Student: The target is a bacterial Asp23/Gls24 family envelope stress response protein.

Target sequence: MHNHHESNQTAGNLKISREVIATIARYAALEIEGIDSLASFTSNIKGWLLKKQSARPILIELNDDLAIIDIHVNVKAGVNIPEVSEKVQATVKEAVQNMTGIAVSRVNINIAGIIFDEPPLLFSSAEQE

Starting minibinder sequence: NLEPVYAIPIDAKGNVLPRVKIESEADLQAYIDRARAEAAKAKAAGDIEIKVKVERDKDRVRIEQTLTKTTGDGVEQIIYRNVLIVPLQ

Predicted complex (target, then binder):
């Protein structure tokens, strides 16, 4: 029974790392029909992003008692964007709150790309590449 | 080596439609007209907001499309943003 994440037997508070939250969010998001993959985001044009940031598909911000989760996804062609976004937001929020007890104030979804599967229409890609 | 310019139409309900190839100014204008019509339909329906911003420069057109949904707590959130740049001849 060597679990380094022991509940309340040490001097402090339970610490849930951003990595744990991001892992939960990743699994929750990838189970949603219409989500293809997580996507790295590029830097925003806004000035505070002039310095290069790590390309992370999921960013966690903890402000006092609340988590804000920014998640970047690629979706499949043919999805309804508002519907898939709502499913991701609800599922991620619920999973994180249930598994960690941390309140989630917002899940910001950013659809970075749309992935078009080539159906077995053999020559749609023969348009010169 | 030129790649075709493909645009991704979004209808008023937020469905991702098949890509359309932009090969002429007529193709470009048709895409813009449709995007604006769908944005107007979305505004009238009130479920989502689609904004279409078109900027024309001397040798390109920049089309920015954003889709905003109001969350259950009343906060507006941009959930999709696409910028398409079409060179003009």
């Amino acid at each position: 029974m060597h679990n380094h994440h022991e509940s309340n037997q040490t001097a402090g508070n339970l610490k849930i790392s951003r990595e744990v939250i991001a892992t939960i969010a990743r699994y929750a998001a990838l189970e949603i029909e219409g989500i293809d993959s997580l996507a790295s985001f590029t830097s925003n044009i806004k000035g505070w992003l002039l310095k290069k940031q790590s390309a992370r598909p999921i960013l966690i911000e903890l402000n006092d008692d609340l988590a804000i989760i920014d998640i970047h996804v690629n979706v499949k062609a043919g999805v309804n964007i508002p519907e898939v976004s709502e499913k991701v937001q609800a599922t991620v929020k619920e999973a994180v709150q249930n598994m960690t007890g941390i309140a989630v104030s917002r899940v910001n979804i950013n659809i970075a790309g749309i992935i078009f599967d080539e159906p077995p229409l053999l020559f749609s890609s023969a348009e010169q590449e | 080596n030129l790649e075709p310019v493909y645009a991704i139409p979004i209808d008023a309900k937020g469905n991702v439609l098949p890509r359309v190839k932009i090969e002429s100014e007529a193709d470009l204008q048709a895409y813009i007209d449709r995007a604006r019509a769908e944005a107007a339909k979305a505004k009238a329906a009130g479920d989502i907001e689609i904004k279409v911003k078109v900027e024309r420069d001397k040798d390109r057109v920049r089309i920015e499309q954003t889709l905003t949904k109001t969350t259950g707590d009343g906060v507006e959130q941009i959930i999709y943003r696409n910028v398409l740049i079409v060179p003009l001849q």

Tutor: Every structure, and every gain, loss or lack of change in binding, is computed rather than measured.

Student: The first trial makes binder mutations R19K and L67Q. R19 lies against target F116 and forms a salt bridge with E118, while L67 touches target I81 and P82. Should we expect weaker binding than with the parent sequence, our best design so far?

Tutor: Yes, far weaker in the prediction. No reliable bound arrangement emerges, so contacts cannot tell us which mutation is responsible.

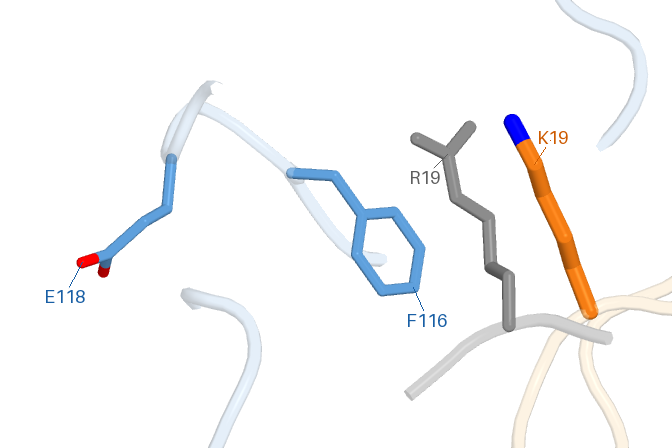
R19K with target F116 and E118, showing the old side chain in gray, the new one in orange and target residues in blue. Dashes in these pictures mark polar contacts in a single prediction; the text goes by what most predictions agree on, which may be fewer bonds.

Student: Keep, cut or indifferent on K21F with Y80L? K21 has no stable target contact, while Y80, on the binder's third strand, rests against target I81, I111 and I114.

Tutor: Cut; predicted binding worsens. Leucine retains I81 and I111 but misses I114, and binder R19 loses its salt bridge. Leucine may lack the aromatic ring's reach.

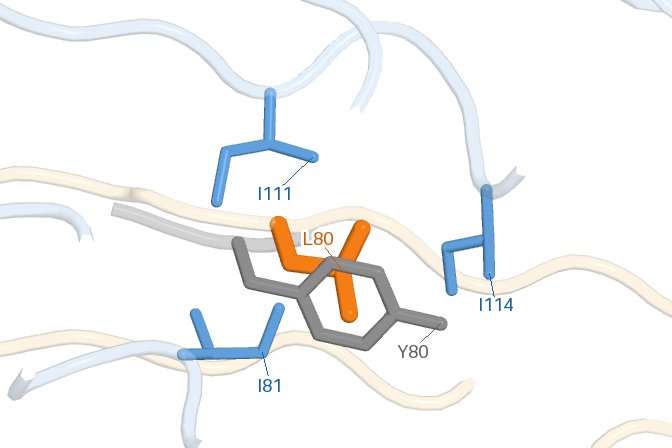
Y80L with target I81, I111 and I114.

Student: What is expected from L67M with Y80M? Both original residues touch target I81, with L67 also reaching P82, and Y80 reaching I111 and I114.

Tutor: Binding is likely much impaired. M67 keeps its partners, but M80 misses I114, the binder shifts, and its R19 salt bridge goes. Flexible methionines may fit this hydrophobic surface less snugly.

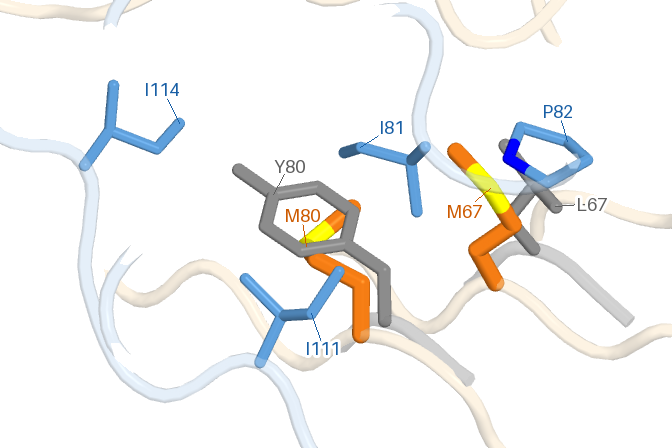
Y80M and L67M with target I81, P82, I111 and I114.

Student: D73T changes a loop residue with no lasting contact, and Y80I replaces the ring covering those target isoleucines. Is this variant predicted to bind worse?

Tutor: Yes, far worse, with no dependable placement on the target. Together with leucine and methionine, this suggests that hydrophobicity alone is insufficient at position 80, though each comes with another mutation.

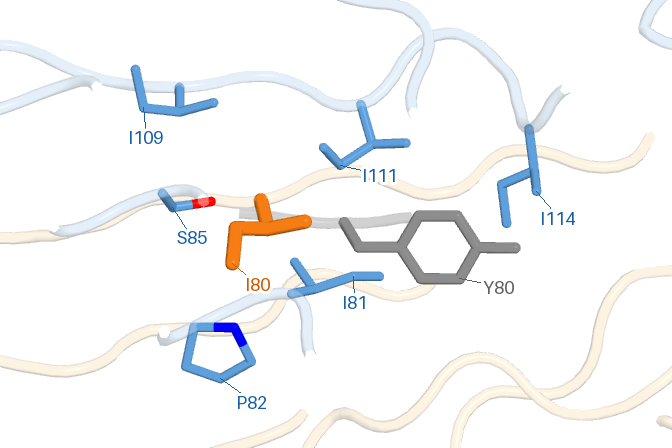
Y80I with target residues including I81, I111 and I114.

Student: What is your call on K13E with R19M? K13's backbone hydrogen-bonds to target N80, and R19 meets target F116 and E118.

Tutor: Cut; modelled binding weakens. E13 preserves the backbone bond. M19 touches target F116 and P120 but has no charge to pair with E118, which may contribute to the decline.

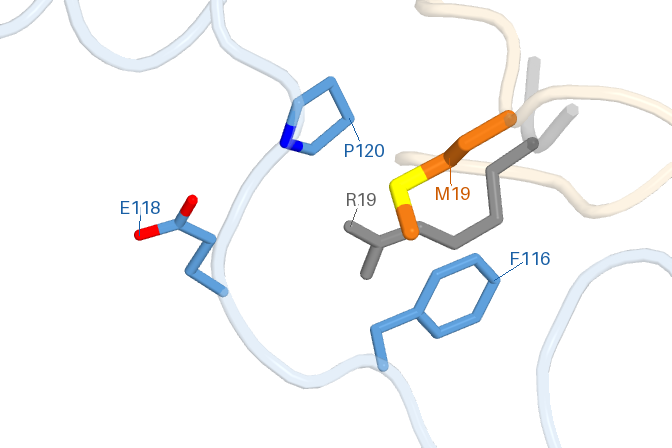
R19M with target F116, E118 and P120.

Student: How should Q77M with I78T fare? On the third strand, Q77 hydrogen-bonds to target Q89 and leans on N108, while I78 grazes target I109 and N110.

Tutor: Binding is predicted to improve, and this becomes the parent sequence. M77 retains N108 but loses the hydrogen bond, and T78 still only brushes its neighbours. The contacts do not explain the gain.

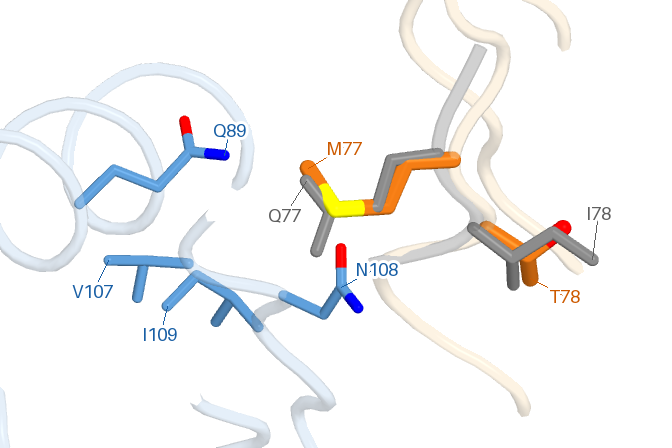
Q77M and I78T with target Q89, V107, N108 and I109.

Student: Would you expect R19S with I32V to weaken binding? R19 now contacts only target F116, and I32, in the binder's helix, has no regular target partner.

Tutor: Yes, the predicted loss is large. S19 leaves F116 and just skims target W48, while the binder moves and its L67 and K69 lose target P82. Serine may be too short to cover F116.

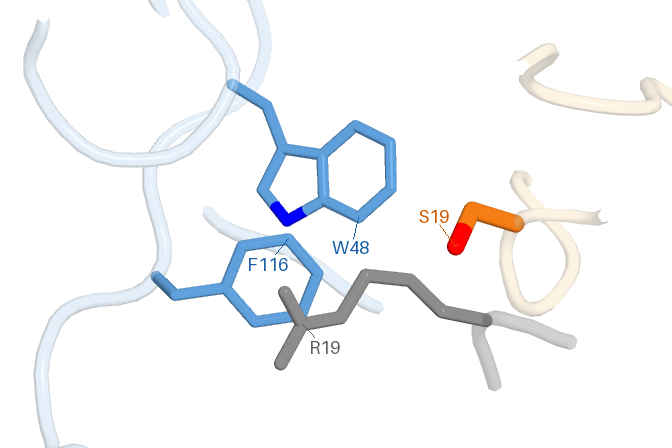
R19S with target W48 and F116.

Student: Keep, cut or indifferent on M77Q with I79N? M77 touches target N108. I79 sits against target I81 and S85 and pairs backbones with I111.

Tutor: Keep; computed binding improves, giving a new parent sequence. The binder repositions, and the restored Q77 and new N79 both form backbone hydrogen bonds with target I109. N79 retains the I111 bond and adds one to N110. Binder E76 gains target Q89, R106 and a salt bridge with K93. More extensive strand pairing plausibly helps, though neither mutation is tested alone.

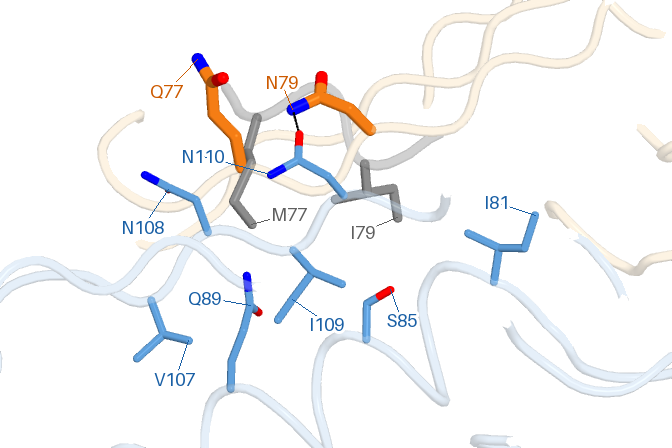
I79N and M77Q with target residues including Q89, N108, I109 and N110.

Student: What is the forecast for G14Y with Q89R? G14 pairs backbones with target I81, and the binder's own Q89 makes no sustained contact.

Tutor: Predicted binding is greatly impaired. Y14 keeps the backbone bond and adds target P82, but the binder shifts and its E76 loses target Q89, K93 and R106. This loop may need glycine's small size or flexibility.

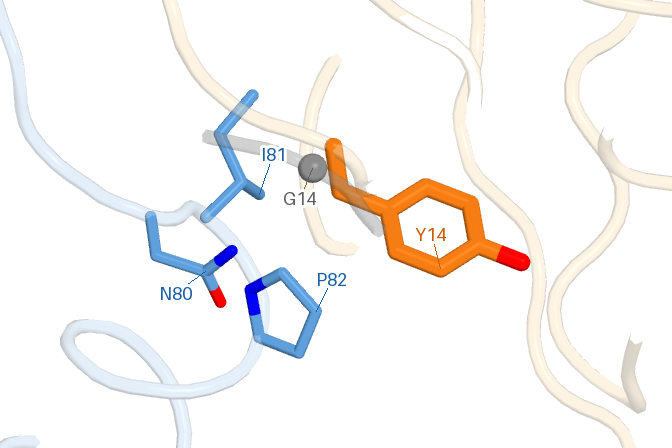
G14Y with target N80, I81 and P82.

Student: L2Y and E3S change residues near the binder's N-terminus, neither in steady contact. Is predicted binding worse?

Tutor: No, about the same, so the parent sequence stays. Neither replacement engages the target, which probably explains the tolerance.

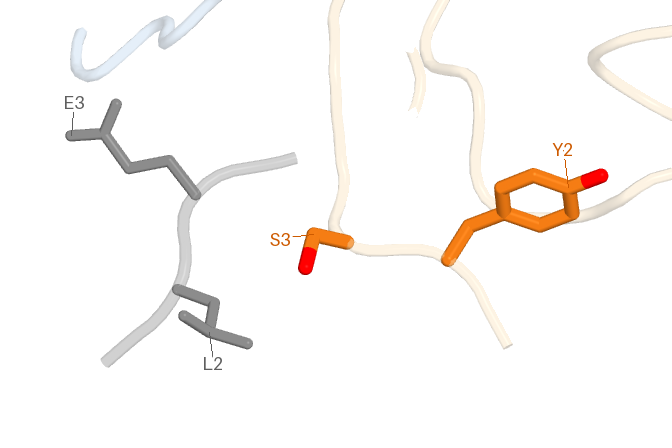
E3S and L2Y, with the old binder overlaid on the new pose and no target residue close enough to draw.

Student: What is the call on L2P with P87A? Neither original residue holds on to the target.

Tutor: Indifferent; modelled binding is flat, and neither is carried forward. The new residues also lack stable contacts, so these positions seem peripheral.

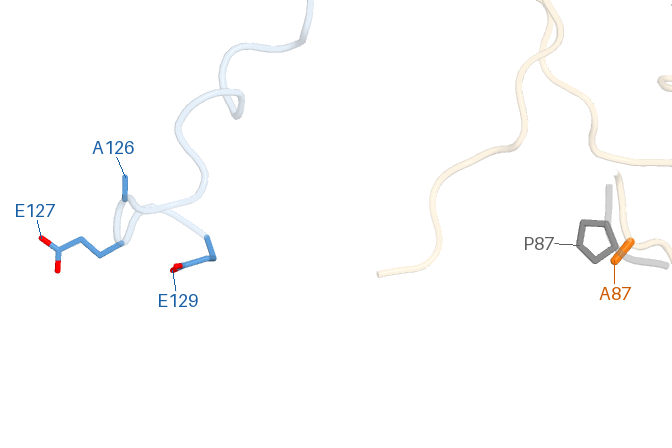
P87A with target A126, E127 and E129.

Student: What should come of Q77H with P87Y? Q77's backbone hydrogen-bonds to target Q89, N108 and I109, while P87 has no consistent partner.

Tutor: Expected binding is comparable, and the parent sequence stands. H77 loses the Q89 bond but keeps the others and rests against N108, while Y87 stays unengaged. Backbone pairing can apparently survive this change of side chain.

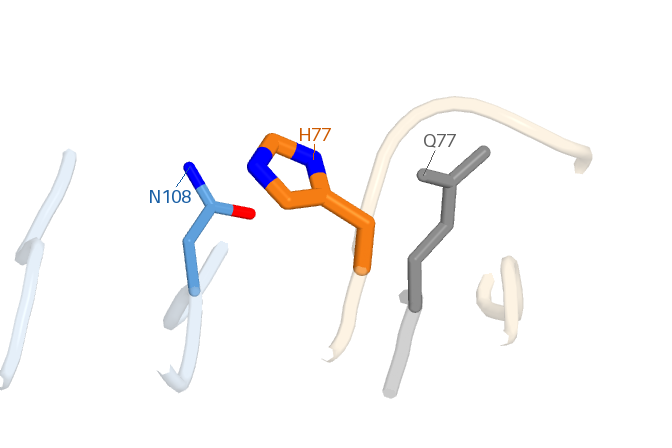
Q77H with target N108.

Student: Is L67W with N79L expected to bind worse? L67 touches target I81, and N79 hydrogen-bonds to target I109, N110 and I111.

Tutor: Yes, much worse by prediction. W67 loses contact, and L79 touches I81 but keeps only the I111 bond. The binder shifts, separating its E76 from target Q89, K93 and R106. Tryptophan's bulk, the loss of asparagine's polar amide, or both could be responsible.

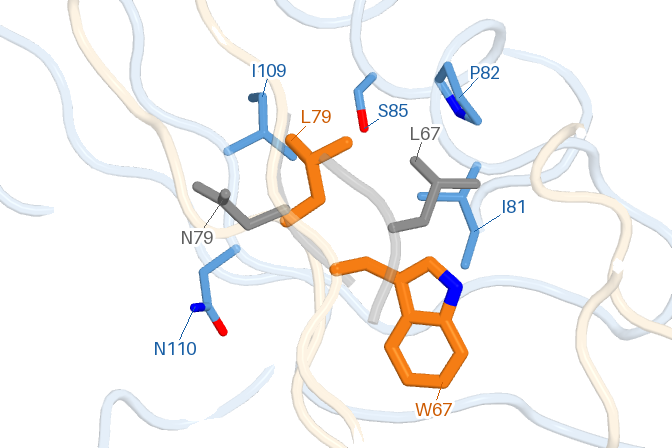
N79L and L67W with target I81, P82, S85, I109 and N110.

Student: Keep, cut or indifferent on N15Y with V16L? N15 touches and hydrogen-bonds to target N80. V16 pairs backbones with target V79 and nestles against I81 and I114.

Tutor: Cut; predicted binding falls sharply, leaving no trustworthy complex to inspect. Larger side chains may crowd this closely fitted loop.

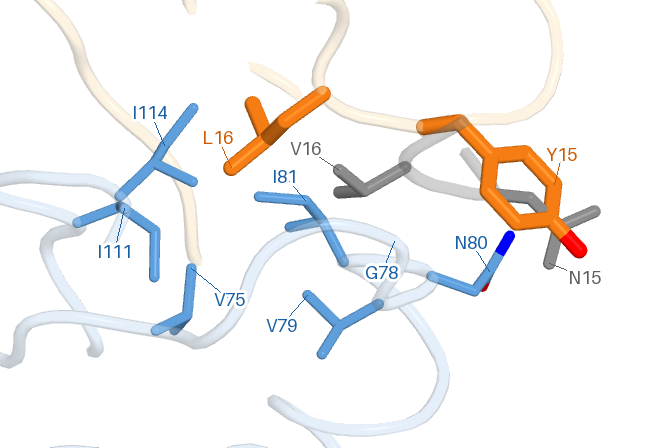
V16L and N15Y with target residues including V79, N80, I81 and I114.

Student: What is the outlook for V5W with T71K? V5 has no lasting contact, and T71, on the second strand, only brushes target E86.

Tutor: Computed binding is comparable, so neither is adopted. W5 stays uninvolved, and K71 lies against E86 without forming a salt bridge. Bringing opposite charges near each other seems insufficient here.

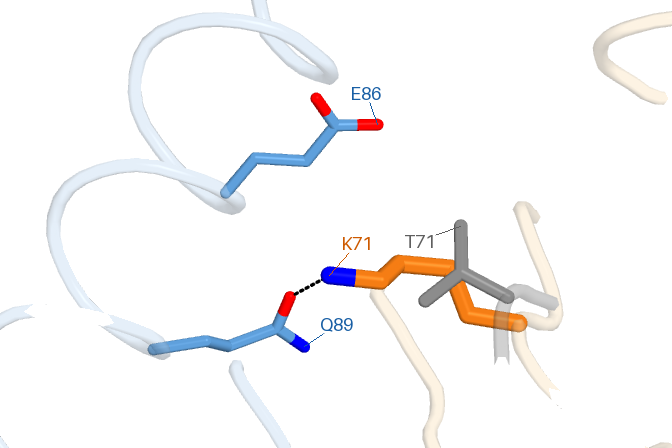
T71K with target E86 and Q89.

Student: Should we expect weaker binding from L2S with N15Y? L2 has no regular partner, while N15 hydrogen-bonds to target N80.

Tutor: Yes, it is predicted to be weaker. S2 remains unengaged, and Y15 touches N80 without the hydrogen bond. The binder moves, gaining some contacts but losing those from its E76 to target Q89, K93 and R106. Since position 2 tolerates other mutations, N15Y is the likelier cause.

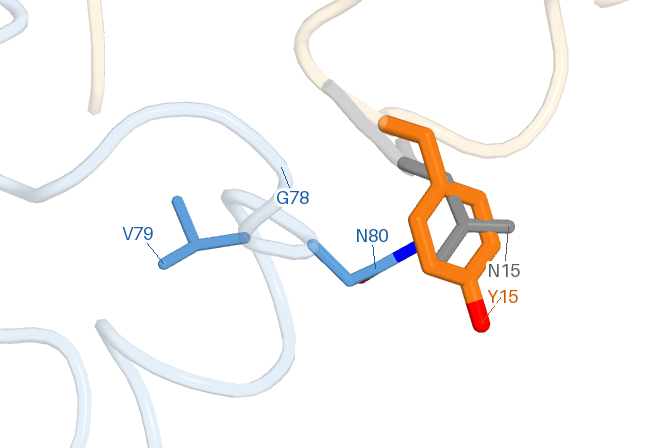
N15Y with target G78, V79 and N80.

Student: What is your call on V5L with T78P? V5 makes no stable contact, and T78 rests against target S85.

Tutor: Cut; modelled binding worsens. L5 adds no contact. P78 touches target S85 and I109, but binder E76 loses target Q89 and K93, and binder L67 trades target I81 for P82. Proline, rigid and lacking a backbone NH, may distort the strand.

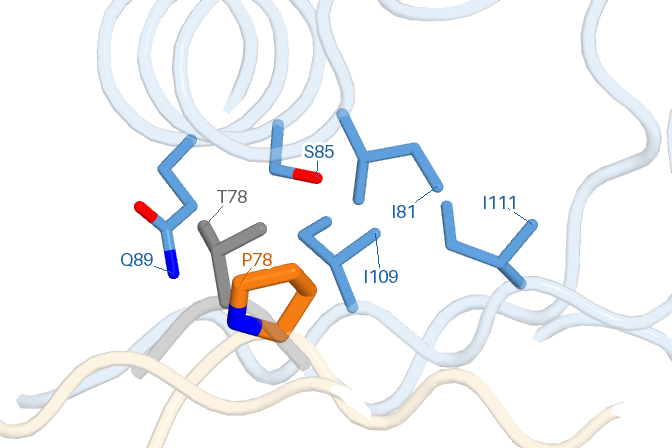
T78P with target I81, S85, Q89, I109 and I111.

Student: Which design is best overall?

Tutor: The one from the eighth trial, which differs from the start only by I78T and I79N. It is predicted to bind far better than the start, with a confidently modelled interface.

Final sequence: NLEPVYAIPIDAKGNVLPRVKIESEADLQAYIDRARAEAAKAKAAGDIEIKVKVERDKDRVRIEQTLTKTTGDGVEQTNYRNVLIVPLQ

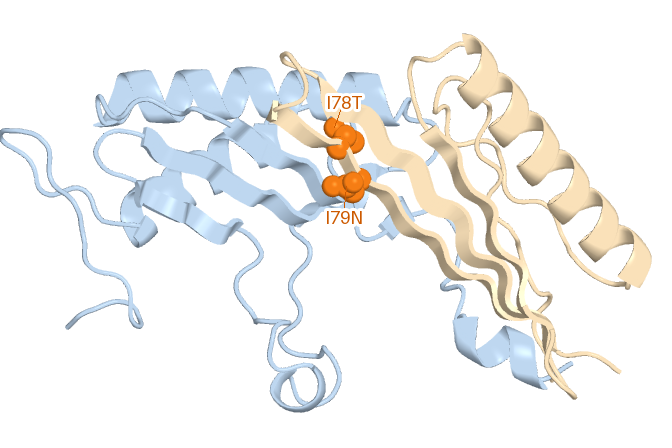
The whole final complex, with the target pale blue, the binder pale orange and side chains that differ from the start as orange spheres.

Student: What does this target want from a binder?

Tutor: The predictions favor a binder strand paired with target N108 to I111. That means glutamine or histidine at binder position 77, threonine at 78 beside target S85, and asparagine at 79 bonding to target N110. Complementary charges accompany it, with binder E76 meeting target K93 and binder K69 meeting target E86.

They also favor covering the target's hydrophobic I81, I111, I114 and F116 with the binder's aromatic Y80, aliphatic I8, V16 and L67, and long R19. Along target V79 to I81, they prefer a compact binder loop with glycine at 14, hydrogen-bonding asparagine at 15 and valine at 16.

Because the mutations come in pairs, individual preferences remain inferences. Still, the predictions argue against enlarging that loop, putting proline at 78, or replacing R19, L67 or Y80.